# Side-chain replacements in a nanobody designed against 5-hydroxyisourate hydrolase

Target, 5-hydroxyisourate hydrolase from Pseudomonadota: MVTHGLAGGGTGMISLSTHALDTLSGRPMQGLQVVLERFDGESWWEMSAAATNEDGRIREWPELEVSGLTAGRYRLTFDLQAWCQQHDRPVFFPEATLTFELDSSLPHYHIPLLFAGYGFSTYRGS

Starting nanobody: QVQLVESGGGLVQAGGSLRLSCAASGSIAGALALGWYRQAPGKQRELVAAILIGGTTLYADSVKGRFTLSRDNAKNTVYLQMNSLKPEDTAVYYCNVMMDGVYWGQGTQVTVSS

Folding the sequences together gives this model.
């Protein structure tokens, strides 16, 4: 008998990644601080926080349980103020917060940020 | 890896038009962003035009109404139609694609004479 979850990312185990890109410069956003939180129905709980690497990515979240994430409501908060100040860019959006629902229909979710200074975009990737 | 090759640059008189093409060695259908940047002598590289995933387009204020960005996913090609060219548009134009990585072409020279 094959155990549930053995075939590539098991039911109830969900991973999450992001990719931050600066469309004004055409470069990845390195060193962007991002906080991951989960909603319990009343309050938001910080699950982890990390900085994007030199490619602008976070693939692994520090101190997150090895079992990954469970289905539920989450948000990512990107600290744009700190990044913009470090890069001598004006600060109009001091942060971007993206709220989304994770469920077990996918083993992995990718939620990128495309930043343009006075605008930003996101979408659900693969 | 995706390789990008620009073409269509050259010398043109002010008021004229050019169409730049950027051929990608692989699929660009899943790109997060794609478009054109330019660098004039002694200046920093600046955004000219980009198409973001979801269809949002960005244009530098200096080119709005004169330049049109388009793509042909079947040909893995990005185009920049440049009309009403001005000497200030003189620069090396670079194609850029953001997807699983950030890819740049080697650039094509555009020179607009007065």

The site comprised target strand residues H19, L21, G26, R27, P28, R57, H110 and L114, and loop residues T23, L24, S25, P112, A116, S121 and Y123. The nanobody met it with all its CDRs and part of its framework. Numbering is sequential along each chain, not by an antibody scheme.

Every structure, and every gain, loss or tie described here, was computed rather than measured. Each candidate was made from the running best, initially the starting nanobody, and displaced it only by improving on it.

## L32->W and L52->F

Binder L32, in CDR1, packed against target L21, L114 and Y123, and L52, in CDR2, against target T23. With both made aromatic, computed binding went down sharply. The model could not place the nanobody reliably, perhaps because one or both rings crowded the interface.

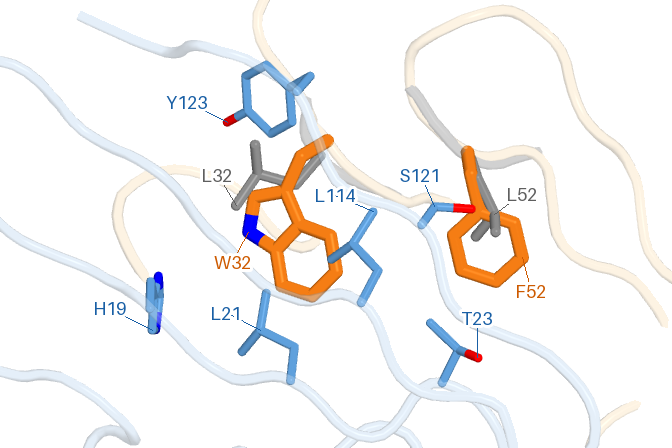
L32->W and L52->F, overlaid on the earlier pose near target L21, T23, L114 and Y123, with old side chains gray, new ones orange and target residues blue. These views use one predicted model apiece and draw its polar contacts as dashes; the discussion ignores those that don't recur across predictions.

## L32->I

This replacement swapped the leucine facing target L21, L114 and Y123 for its isomer. The modelled interaction was essentially unchanged, and leucine stayed. Isoleucine reached the same residues, as suits its similar size and hydrophobicity, while binder R45 came near the like-charged target R27.

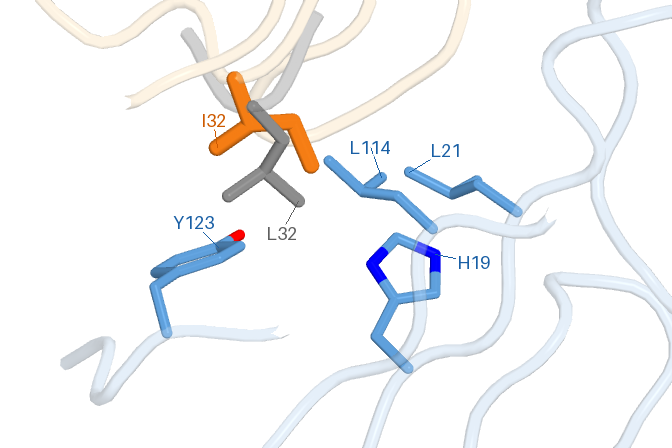
L32->I beside target H19, L21, L114 and Y123.

## N96->D and D100->A

In CDR3, N96 grazed target G26, and the backbone of D100 hydrogen-bonded to target R57. The candidate was less likely to bind, by the model. Both contacts survived, leaving the decline unexplained, although removing a negative charge near an arginine may have contributed.

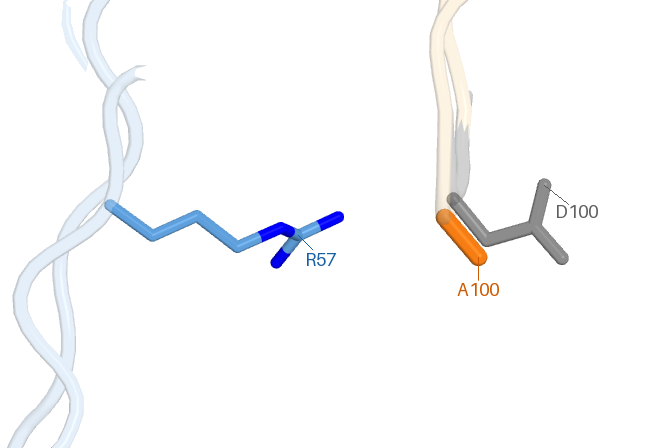
D100->A beside target R57.

## M98->T

Binder M98, in CDR3, lay against target L21, T23 and G26. Threonine made the modelled interaction much weaker. No dependable pose emerged; a short, branched side chain probably could not span the surface that methionine covered.

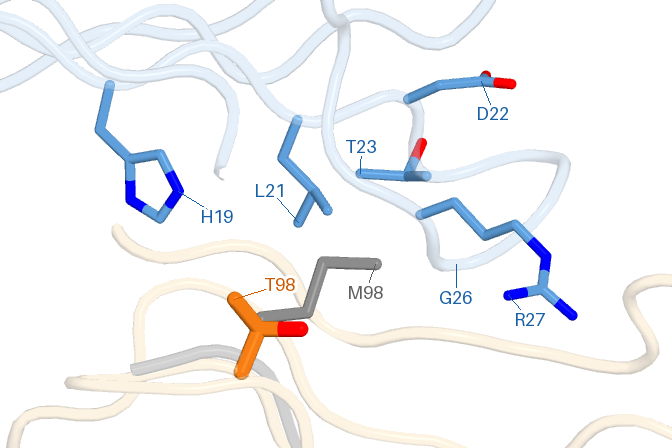
M98->T among target L21, T23 and G26.

## I53->W and M98->K

Binder I53, in CDR2, rested on target Y123, and M98 on the patch around target L21. Computed binding fell steeply, and the arrangement of the complex became uncertain. Burying lysine's charge could have been costly, but its effect could not be separated from tryptophan's.

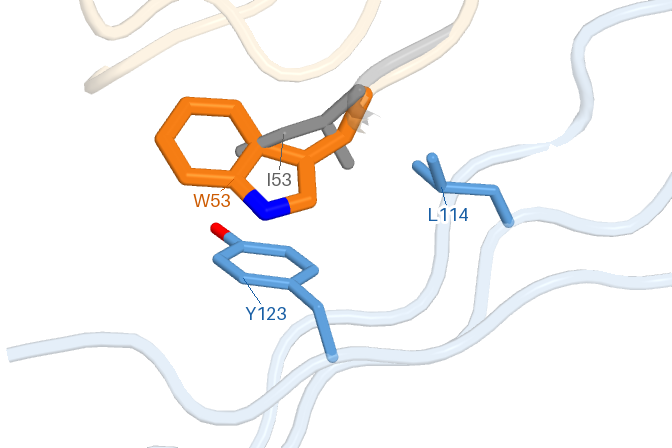
I53->W, superimposed on the earlier pose near target L114 and Y123.

## L32->F and N96->F

Phenylalanine replaced both L32, which contacted target L21, L114 and Y123, and N96, at the edge of target G26. By the model, this nanobody was far less likely to bind. It had no trustworthy pose, and either ring may have been too bulky.

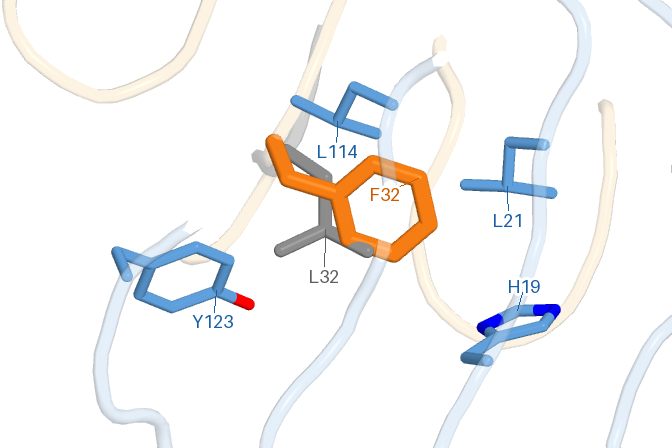
L32->F, superimposed on the earlier pose near target H19, L21, L114 and Y123.

## M98->Y

Tyrosine took the place of the methionine covering target L21, T23 and G26. The modelled interaction weakened greatly, leaving no reliable placement. A rigid ring with a polar tip presumably fitted this surface less well than a flexible, nonpolar chain.

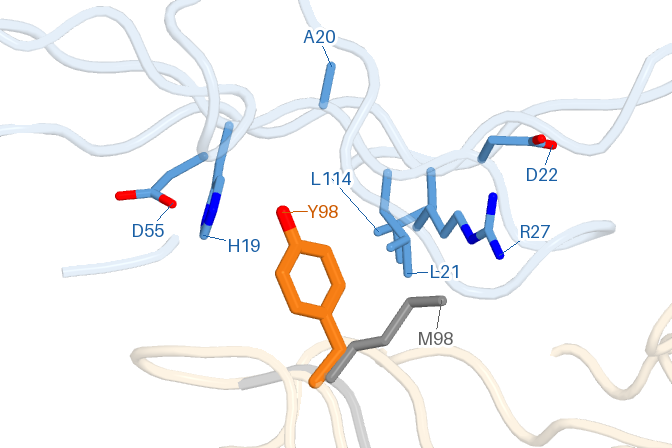
M98->Y near target H19, L21, R27 and D55.

## L52->F and M99->Y

Binder L52 contacted target T23, while M99 only brushed target H19 and R57. A large drop in computed binding followed, with the pose unresolved. Phenylalanine at 52 had now appeared in two much weaker candidates, which made it suspect without isolating it.

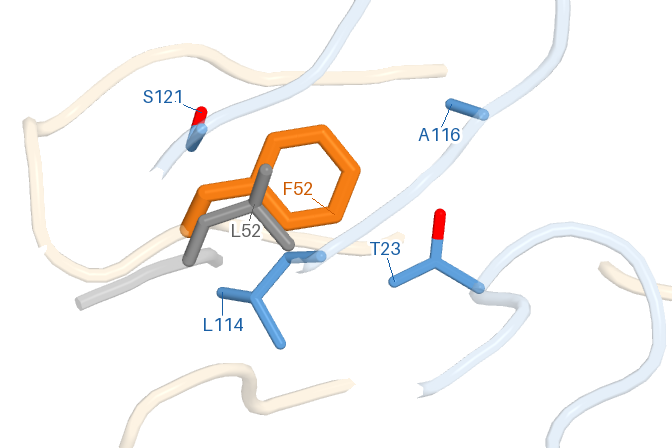
L52->F near target T23, L114, A116 and S121.

## L52->S

Here the leucine against target T23 was shortened to serine. Computed binding went down. Serine no longer packed on T23 and merely skimmed target L114 and S121, suggesting that the position needed some nonpolar bulk.

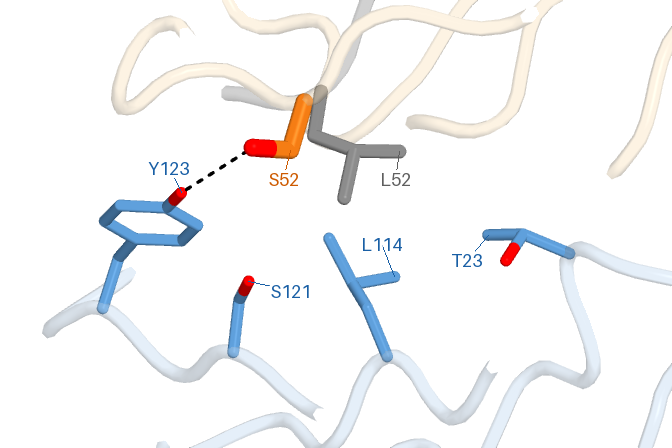
L52->S near target T23, L114 and S121.

## N96->V and G101->H

Binder N96 and G101 made only glancing contact, with target G26 and R57 respectively. The pair left the nanobody much less likely to bind, by the model, and without a credible pose. Losing glycine's flexibility may have disturbed CDR3, though valine could equally have been responsible.

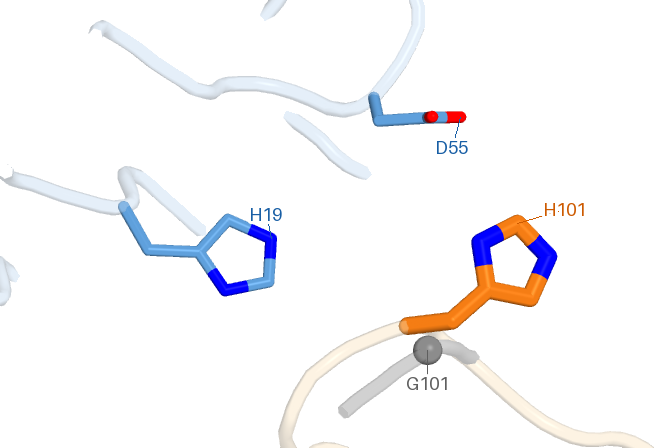
G101->H near target H19 and D55.

## N96->Y and V102->I

Binder N96 lay at the margin of target G26, and V102 packed against target P28. Enlarging both made the modelled interaction far weaker. The model settled on no convincing complex, so crowding along this edge remained a conjecture.

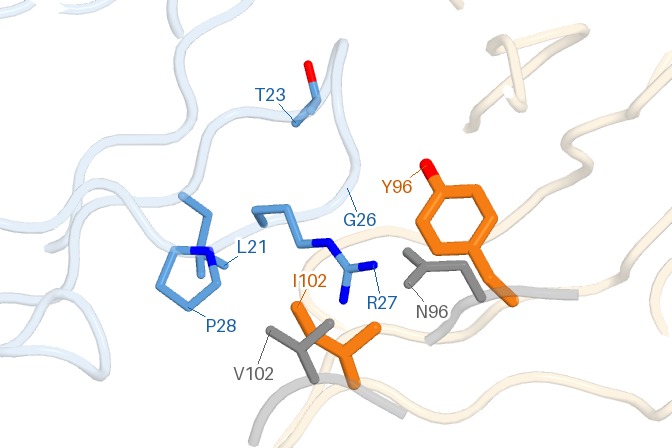
N96->Y and V102->I near target G26, R27 and P28.

## L58->K and D100->N

Binder L58, in CDR2, lightly touched target T23 and A116, and D100 bonded through its backbone to target R57. Computed binding dropped heavily, and no pose could be trusted. Both replacements made the binder more positive, possibly a poor match for a site bearing arginines.

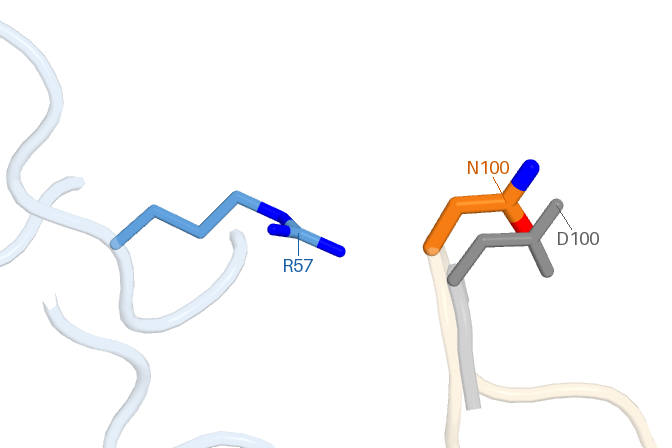
D100->N beside target R57.

## L32->H and L52->F

This candidate altered the leucines contacting target L21, L114 and Y123 (L32) and target T23 (L52). It was far less likely to bind, by the model. With the placement in doubt and phenylalanine again at 52, histidine could not be judged separately.

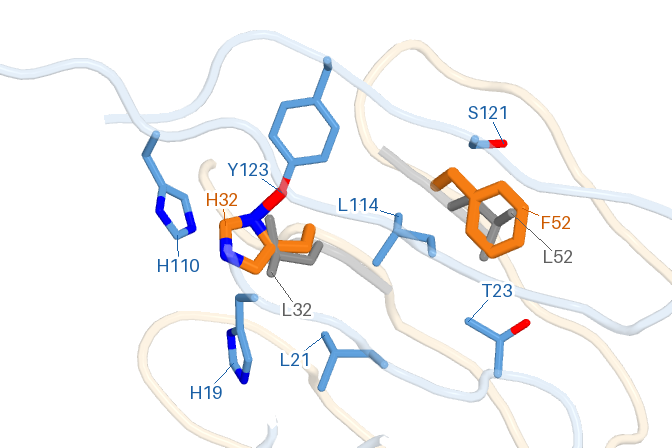
L32->H and L52->F near target H19, L21, T23 and Y123.

## L32->E

Glutamate replaced the leucine that packed against target L21, L114 and Y123. The modelled interaction got stronger, and this candidate became the running best.

Binder E32 hydrogen-bonded to target H19 and Y123, packing against them and L21, while the backbone of binder M99 gained a hydrogen bond to target R57. The seemingly hydrophobic patch thus had a polar rim. Glutamate probably suited it because its methylenes could pack while its carboxylate accepted hydrogen bonds, which neither leucine nor isoleucine could do.

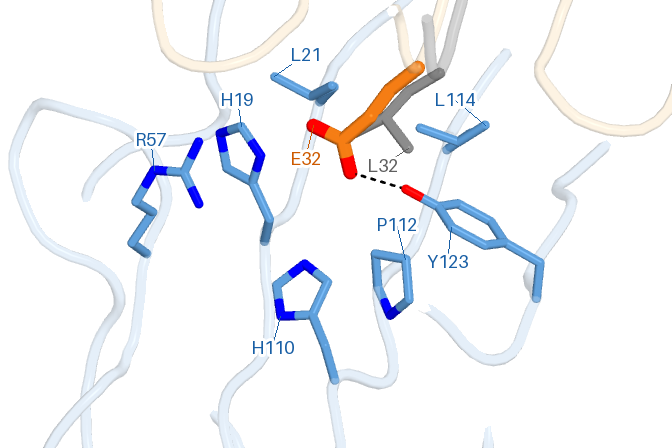
L32->E among target H19, L21, H110 and Y123.

## M98->F

On the new E32 background, phenylalanine replaced the methionine lying against target L21, T23 and G26. Computed binding went down.

The ring packed on target H19, A20, L21 and P28, giving up T23 and G26. Binder Y37 gained a hydrogen bond to the backbone of target G26, but E32 lost its packing on target L21. The ring apparently sat differently from methionine, at its neighbour's expense.

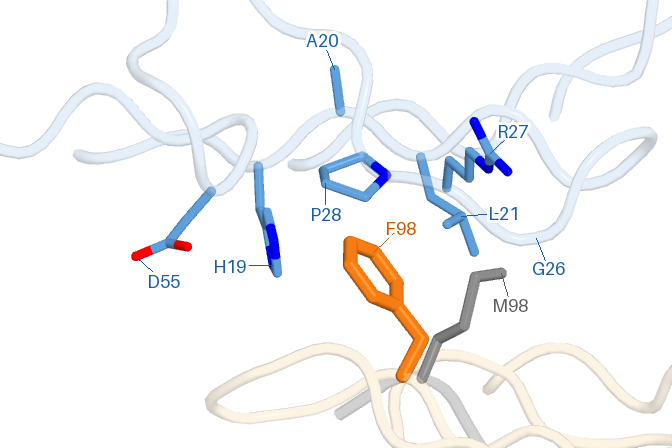
M98->F among target H19, A20, L21 and P28.

## I53->L

The isoleucine resting on target Y123 was exchanged for leucine, and the modelled interaction got weaker. Leucine still reached Y123, but binder E32 lost its hydrogen bond to that tyrosine and binder L52 its packing on target T23. A small change in branching seemed to unsettle neighbouring contacts.

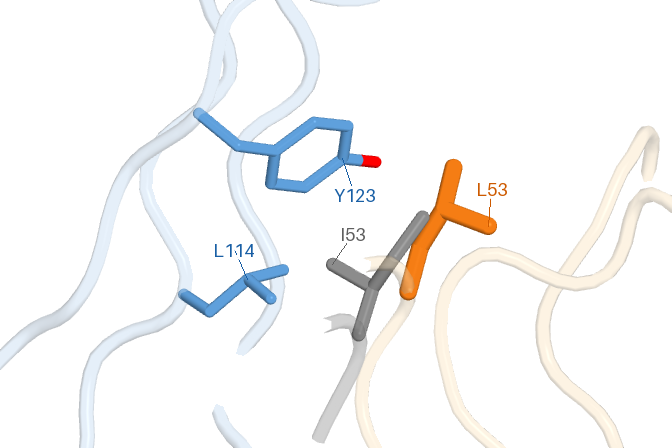
I53->L beside target L114 and Y123.

## I53->Y and V102->T

Binder I53 packed against target Y123, and V102 against target P28. With both replaced, the nanobody was more likely to bind, by the model, and became the running best.

Binder Y53 kept the contact with target Y123, T102 only grazed target G26 and P28, and binder M98 extended its packing to target R27. Aromatic contact between the tyrosines may have helped, as may a more polar residue at the margin; neither replacement was tested alone.

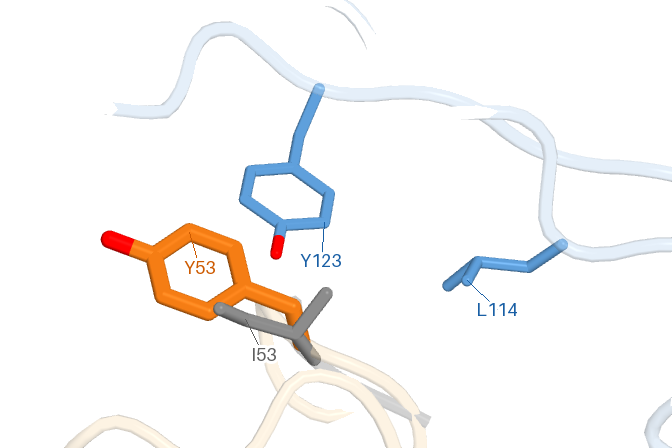
I53->Y beside target L114 and Y123.

## E32->L and M99->R

In the running best, E32 hydrogen-bonded to target H19, H110 and Y123, and the backbone of M99 to target R57. Computed binding fell sharply, so both were retained.

The restored leucine packed on target H19, L21 and Y123 but formed no hydrogen bonds, while binder R99 preserved the backbone bond. Losing the carboxylate probably mattered, consistent with the earlier single replacement, although a positive charge near target R57 may have added to the cost.

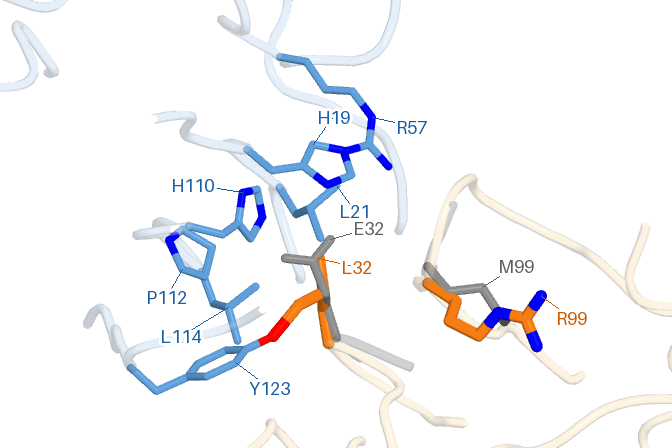
E32->L and M99->R near target H19, R57, H110 and Y123.

## The resulting design

The best design overall carried L32->E, I53->Y and V102->T. Its modelled interaction was much stronger than the starting nanobody's, although the interface was predicted with only moderate confidence.

Final sequence: QVQLVESGGGLVQAGGSLRLSCAASGSIAGAEALGWYRQAPGKQRELVAAILYGGTTLYADSVKGRFTLSRDNAKNTVYLQMNSLKPEDTAVYYCNVMMDGTYWGQGTQVTVSS

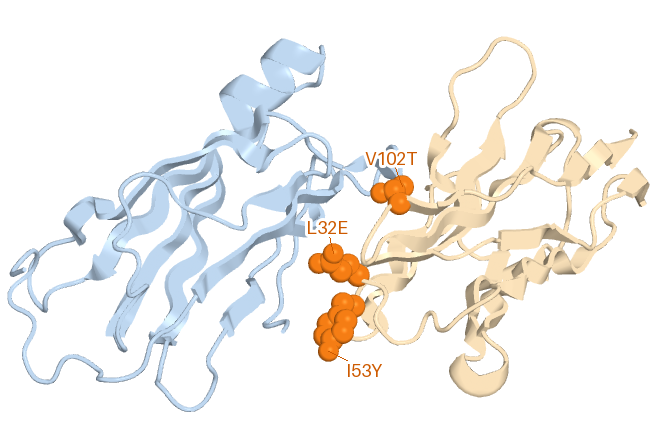
The final complex, with the target pale blue, the binder pale orange and the side chains that differ from the start as orange spheres.

## What the target wants from a binder

The predictions favored glutamate at binder position 32, hydrogen-bonding to target H19, H110 and Y123 while packing on L21. At 98 they favored flexible, nonpolar methionine across target L21, T23, G26 and R27. Leucine at 52 covered target T23 and L114, and tyrosine at 53 met target Y123, though its benefit was seen only alongside T102.

The backbones of binder M99 and D100 held target R57. Framework residues, never varied, completed the interface: Y37 hydrogen-bonded to the backbone of target T23 and packed on S25 and G26, L47 met target L24, and W104 met target G26.

The predictions argued against threonine, phenylalanine or tyrosine at 98, serine at 52 and leucine at 53. Rings at 32 or 52, added positive charge, and replacement of N96 or D100 also accompanied lower computed binding, but only in paired replacements, so these cautions were less certain.